# Mutating a minibinder against a Shewanella DUF6985 protein

The target is a DUF6985 domain-containing protein from Shewanella.

Target sequence: MIHIFEQLTFRGFGWRTLMFSELMAAEVQLIVEGSADKPPQDWQRRTLDKFISLQRRLEIPVYRAIHAYYLDTIKERQVVEPIDIEQLKQQLTPTGIIINDLSEDDEEIGLLFECRWDPEHGLGVRLARWQIDEVGGQDICW

Starting minibinder: SLEKRAYSAIERARKLGITGLDDPEALEILEEILSILVYMRDEEAKERVLRDLGKYVSEEALNFVKENPNEYIYERDNQ

All structures and effects on binding described here came from computational prediction, and none was measured in the laboratory.

## 1. P69M

Pro69, in the binder's fourth helix, had no steady contact with the target. Replacing it with methionine gave a predicted gain, and P69M entered the working design. Met69 made no steady contact either, although the binder's Arg5 now packed against target Glu33. Methionine generally suits a helix better than proline, so the benefit may have come through the binder's own fold.

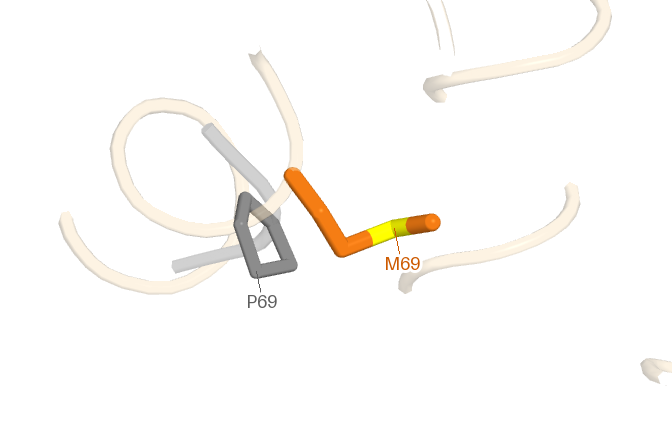
The P69M site, with no target residue near enough to draw; close-ups show old side chains in gray, new ones in orange and target residues in blue. In every panel, a dashed line is a polar contact in that particular model; the discussion ignores those that don't recur across predictions.

## 2. I36M/M40Q

Ile36, in the binder's second helix, rested against target Phe13, while Met40, in the following loop, only grazed target Asp139. The pair brought a large predicted loss, and the mutant could not be placed confidently on the target. A flexible methionine may fit the aromatic ring less well than isoleucine, or glutamine may have unsettled the loop; the effects could not be separated.

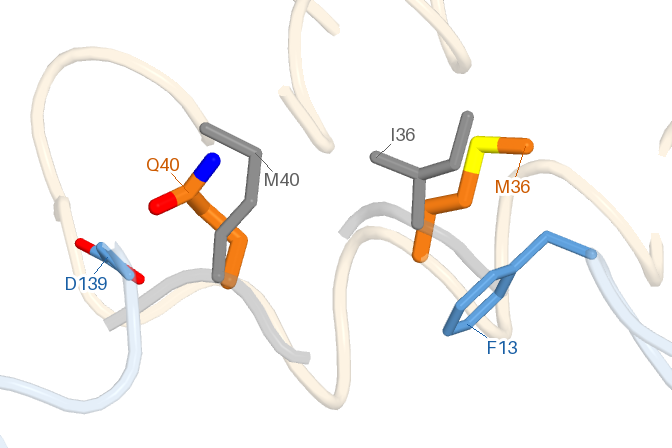
I36M/M40Q, with target Phe13 and Asp139.

## 3. E75Y

Glu75, in the binder's fourth helix, lay against target Arg11 and formed a salt bridge with it. With tyrosine here, the predicted loss was large. Tyr75 found no lasting contact, and the binder's Tyr39 came away from target Ile31. Removing the negative charge beside Arg11 was a plausible cause, though the bulky ring may also have been hard to accommodate.

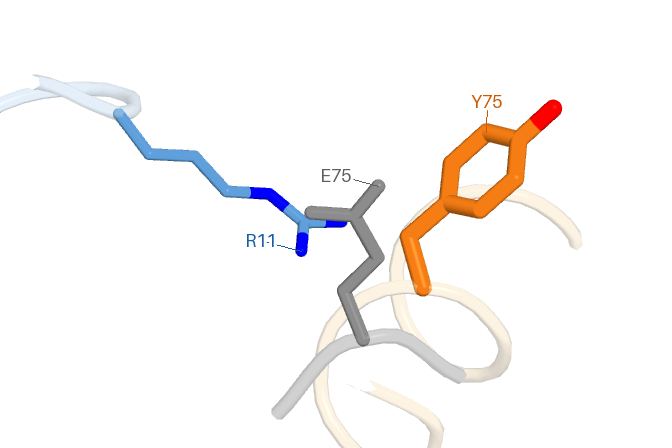
E75Y, with target Arg11.

## 4. R5F/Y72F

Arg5, in the binder's first helix, formed salt bridges with target Glu33 and Asp101, and the binder's Tyr72 packed on target Arg11. Changing both to phenylalanine led to a heavy predicted loss, with no reliable binding arrangement. Phenylalanine cannot pair with carboxylates, which made R5F the likelier cause, but the missing hydroxyl at position 72 was not tested alone.

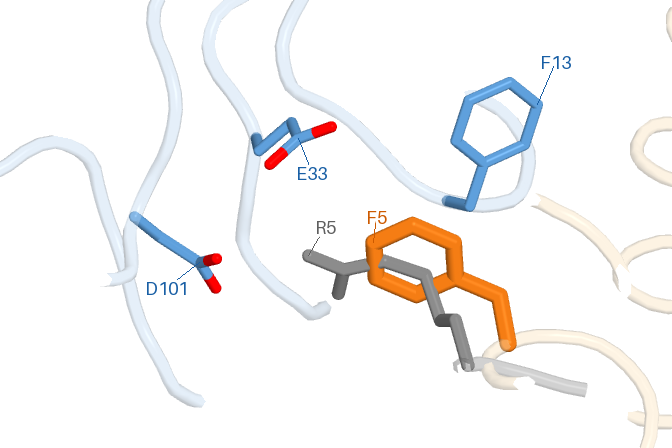
R5F, with target Phe13, Glu33 and Asp101.

## 5. R41T/E75Y

This mutant combined R41T with the earlier E75Y. Arg41, in the loop after the binder's second helix, formed a salt bridge with target Glu114 and hydrogen-bonded to the backbone of target Pro119 and Glu120. It also packed on the target's His121, Gln138 and Asp139, with hydrogen bonds to Gln138 and, through its own backbone, Asp139.

A large predicted loss followed, and the complex became uncertain. Threonine lacks arginine's reach and charge, but E75Y had been costly alone, so threonine's share was unclear.

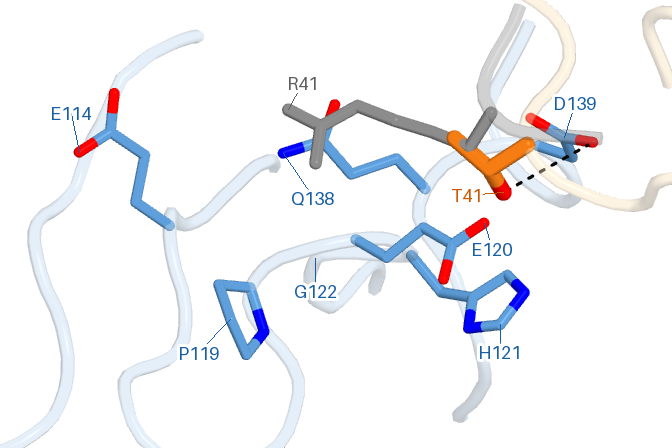
R41T, with target residues including Glu114, Pro119, Glu120, His121 and Gln138.

## 6. S1V

The binder's N-terminal Ser1 made a backbone-to-backbone hydrogen bond with target Trp142. Valine produced a large predicted loss and left no trustworthy model of the complex. The contacts did not explain this, since valine has the same backbone groups. Perhaps a branched, nonpolar side chain was a poor fit at the start of the first helix.

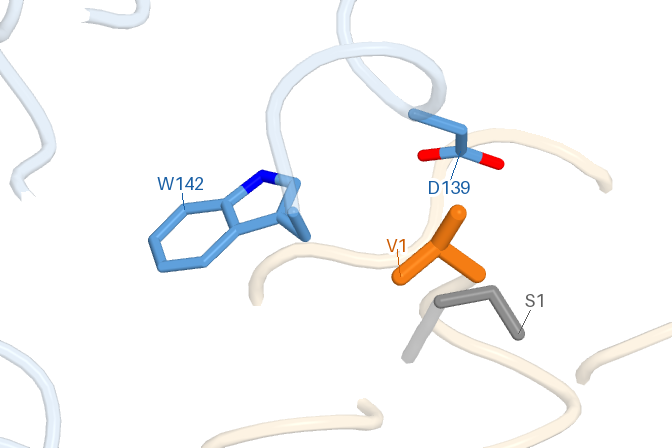
S1V, with target Asp139 and Trp142.

## 7. R5N/E32Y

Here the binder's Arg5, partner of target Glu33 and Asp101, became asparagine, and its Glu32, which packed on target Gly12 and Phe13 from the second helix, became tyrosine. The result was a predicted loss.

Asn5 hydrogen-bonded to the backbone of target Trp142 instead, and Tyr32 only brushed Phe13. The binder shifted: its Leu2 and Ile36 left Phe13, and Leu2 met target Asp139. Losing the salt bridges may have allowed this movement, although either mutation could have been responsible.

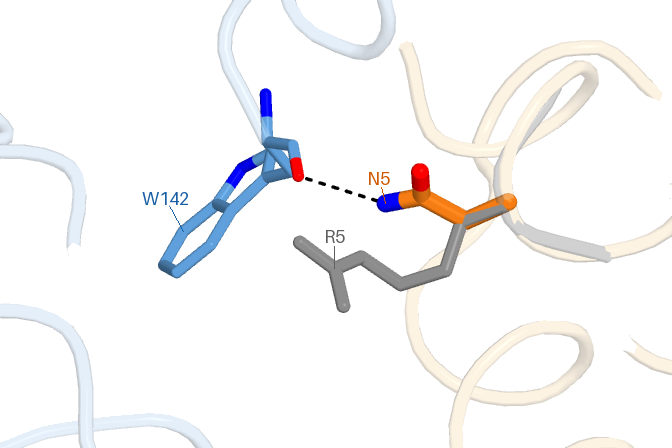
R5N, with target Trp142 and the old binder laid onto the new pose.

## 8. Y39H/D42S

Tyr39, in the binder's second helix, packed on target Phe13, Arg16, Ile31 and Trp142 and hydrogen-bonded to Arg16. The binder's loop residue Asp42 hydrogen-bonded through its backbone to target Asp139. Predicted binding was essentially unchanged, and the working design stayed as it was.

His39 held on to Phe13 and Trp142 but not Arg16 or Ile31, while Ser42 preserved the backbone bond. The binder shifted, and its Leu2 and Glu43 gained backbone hydrogen bonds to target Asp139 and Glu120, respectively. These may have offset what the smaller ring gave up.

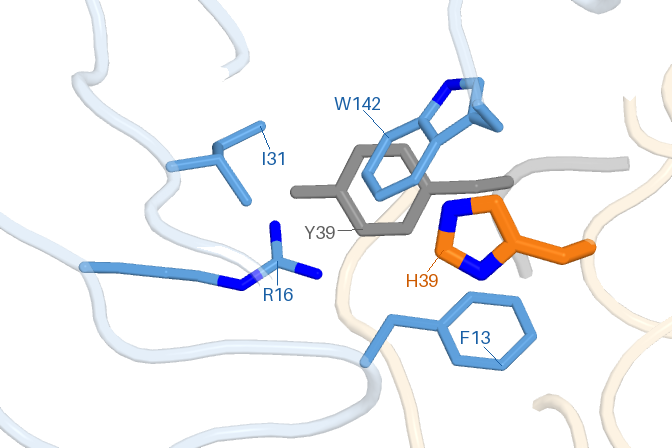
Y39H, with target Phe13, Arg16, Ile31 and Trp142.

## 9. E32P

The binder's Glu32, lying against target Gly12 and Phe13, was changed to proline. This caused a large predicted loss. Pro32 had no steady contact, and the binder moved so that its Leu2 and Ile36 both lost Phe13. Proline lacks the amide hydrogen used in helical hydrogen bonding, so it probably distorted the helix facing that ring.

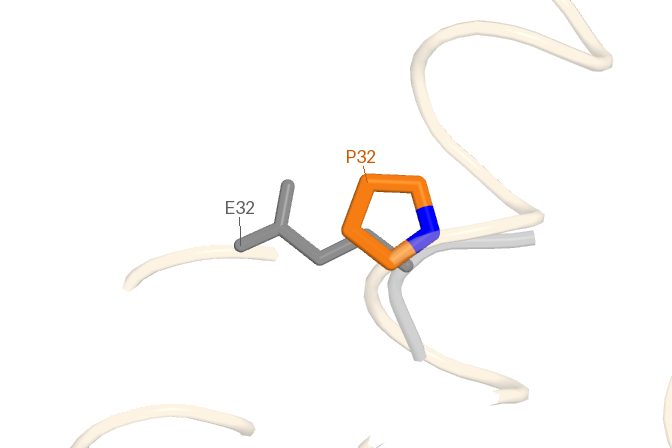
E32P, with the old binder laid onto the new pose and no target residue close enough to draw.

## 10. D42W

Tryptophan replaced the binder's Asp42, whose backbone bonded to target Asp139. The predicted loss was severe, and no convincing complex emerged. Serine had been tolerated here alongside Y39H, so the charge seemed dispensable. More likely, the large indole crowded the loop where it approached the target.

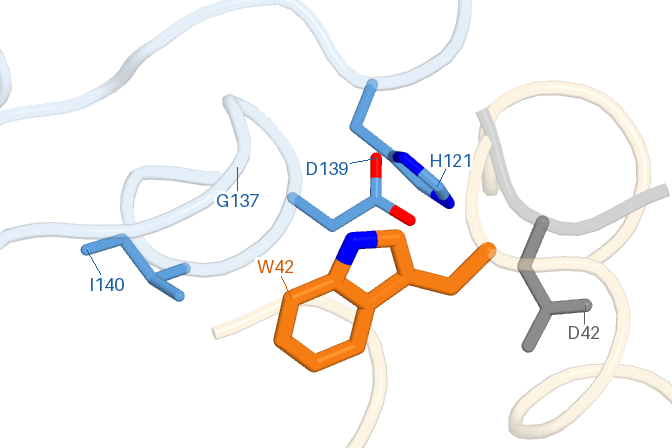
D42W, with target His121, Gly137, Asp139 and Ile140.

## 11. R41K/Q79Y

Lysine replaced the binder's Arg41, which tied together target Glu114 and the backbone of Pro119 and Glu120. Tyrosine replaced the binder's C-terminal Gln79, which packed on target Gln29. Together they gave a large predicted loss, with the binder's placement uncertain. Lysine keeps the charge but lacks arginine's flat, branched array of hydrogen-bond donors. That suggested charge alone was insufficient, though Q79Y may have contributed.

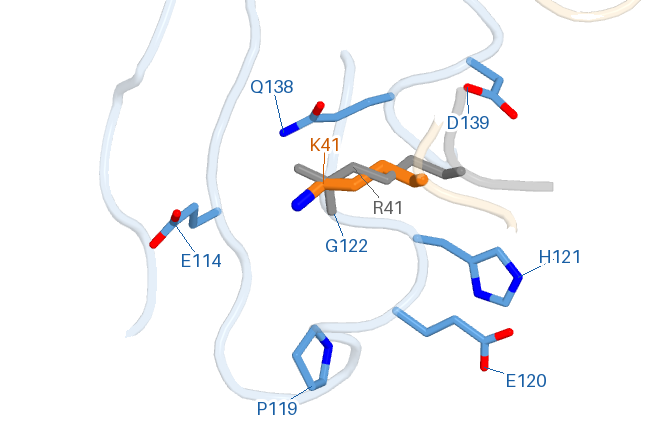
R41K, with target residues including Glu114, Pro119, Glu120 and Gln138.

## 12. E32V/Q79M

Both mutations put nonpolar side chains in place of polar ones: binder Glu32 had touched target Gly12 and Phe13, and binder Gln79 had touched target Gln29. The mutant showed a predicted loss.

Neither new residue kept a steady contact. The binder shifted, its Leu2 leaving target Phe13 and its Tyr39 leaving target Ile31. Every replacement of Glu32 so far had come with a shift, hinting that it helped seat the second helix, although Q79M's part was unresolved.

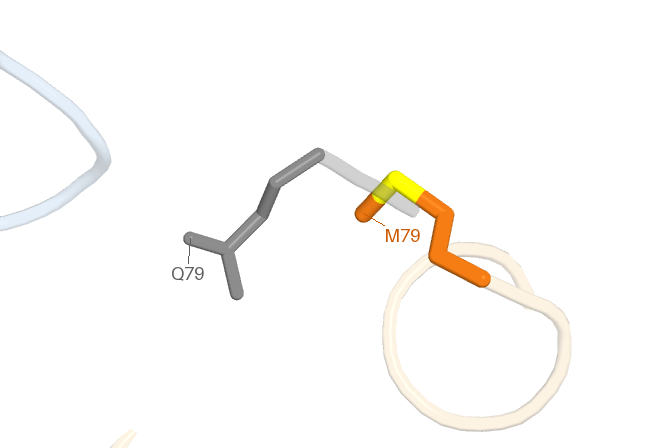
Q79M, with the old binder laid onto the new pose and no target residue within drawing range.

## 13. R41S/E75Y

Serine at binder position 41 was paired with tyrosine at 75, replacing the partners of target Glu114 and Arg11, respectively. A large predicted loss resulted, without a dependable pose. Serine is presumably too short to span the site that arginine filled, but E75Y again obscured its separate effect.

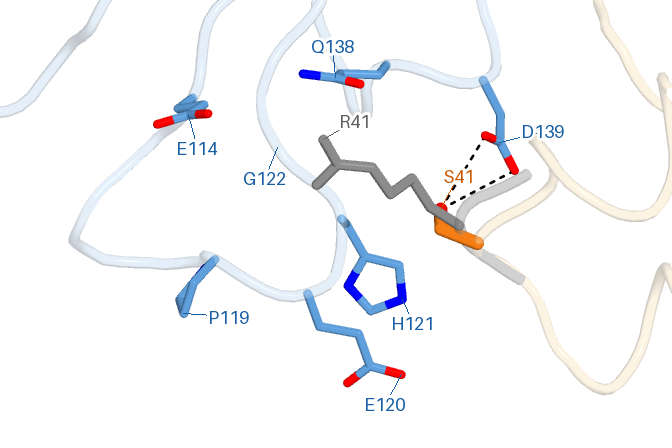
R41S, with target residues including Glu114, Pro119, Glu120 and His121.

## 14. S1D/D42G

The binder's Ser1 and Asp42 made backbone hydrogen bonds to target Trp142 and Asp139, respectively. Changing them to aspartate and glycine led to a predicted loss.

Asp1 retained its bond, whereas Gly42 lost its own and only skimmed target Glu120 and His121. The binder shifted, breaking the salt bridge from its Arg5 to target Asp101. Glycine may have loosened the loop, or Asp1 may have been repelled by nearby target acids.

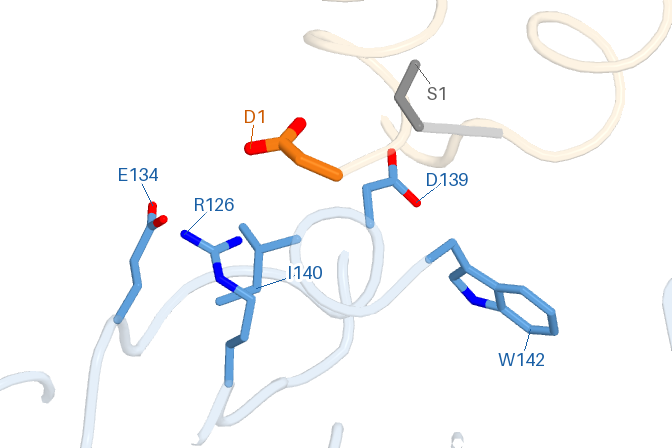
S1D, with target Arg126, Glu134, Asp139, Ile140 and Trp142.

## 15. S35D/E71Q

Ser35, in the binder's second helix, packed on target Gly12 and Phe13, while Glu71, in its fourth, had no steady contact. This pair delivered a predicted gain, and both mutations joined the working design.

Asp35 kept the packing and added salt bridges to target Arg11 and Arg16, while Gln71 remained out of steady contact. A carboxylate beside these arginines was the most natural explanation, though S35D was never tested alone.

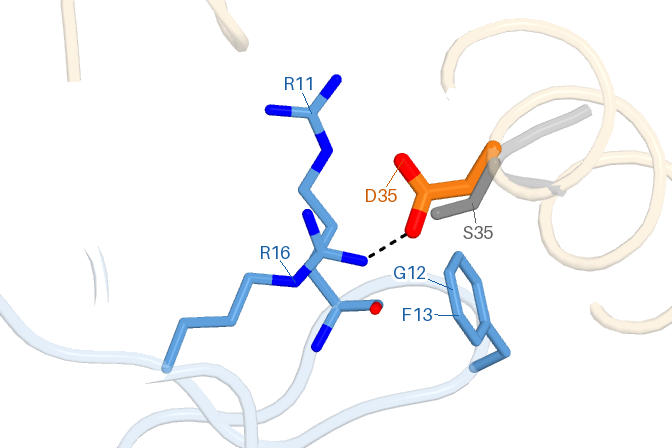
S35D, with target Arg11, Gly12, Phe13 and Arg16.

## 16. E43R/Y72R

Glu43, in the binder's third helix, made only glancing contact with target Glu120, and the binder's Tyr72 by now had no steady contact. Arginine at both positions yielded a predicted gain, and both were carried forward.

Arg43 formed a salt bridge with Glu120, turning a like-charged pair into a complementary one, which probably drove the gain. The binder's Asp35 also gained a hydrogen bond to the backbone of target Phe13. Arg72, however, sat close to the equally positive target Arg11, and binder Glu75 lost its salt bridge there, while binder Arg41 lost its hydrogen bond to target Gln138. Y72R may therefore have been merely tolerated.

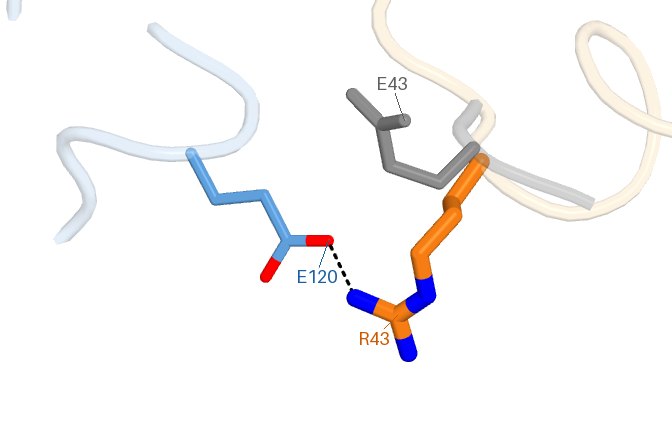
E43R, with target Glu120.

## 17. R41T

Threonine alone replaced the binder's Arg41, which still engaged target Glu114, the backbone of Pro119 and Glu120, and His121, Gln138 and Asp139. The predicted loss was large, and the model no longer placed the binder with confidence. With no accompanying mutation, the loss could be assigned to this position. A short, neutral side chain presumably could not maintain that network.

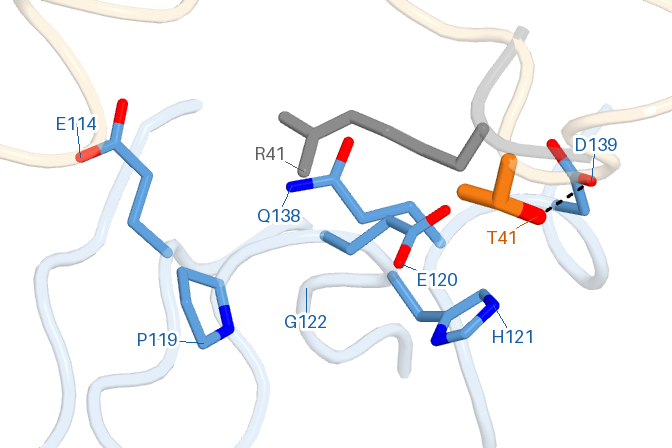
R41T, with target residues including Glu114, Pro119, Glu120, His121 and Asp139.

## What this target wants from a binder

The best design was mutant 16, carrying S35D/E43R/P69M/E71Q/Y72R. It showed a large predicted gain over the start, with a confidently modelled interface.

Final sequence: SLEKRAYSAIERARKLGITGLDDPEALEILEEILDILVYMRDREAKERVLRDLGKYVSEEALNFVKENMNQRIYERDNQ

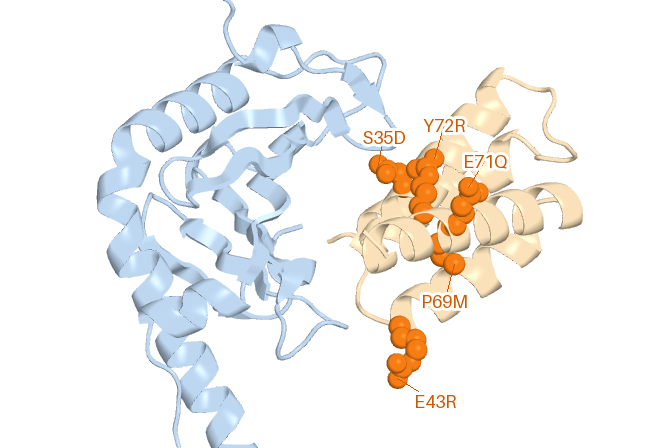
The final complex, with the target in pale blue, the binder in pale orange and side chains that differ from the start as orange spheres.

The predictions favored arginine at binder position 41, reaching target Glu114 and the backbone of Pro119 and Glu120; every mutant lacking it suffered a large predicted loss. They also favored nonpolar cover for target Phe13 and Trp142: binder Leu2 and Tyr39 packed on both, and Ile36 on Phe13. Histidine at 39 was tolerated alongside D42S.

Around that patch, the favored designs matched the target's charges, with binder Arg5 at target Glu33 and Asp101, Asp35 at target Arg16, and Arg43 at target Glu120. These preferences were inferred from paired mutations. The predictions also favored keeping binder Ser1, Glu32 and Glu75, although Glu75's salt bridge did not survive in the best design, and a small polar residue at 42. Methionine at 69 helped without any steady target contact.

The changes the predictions most clearly disfavored, each tested alone, were valine at binder position 1, proline at 32, threonine at 41, tryptophan at 42 and tyrosine at 75.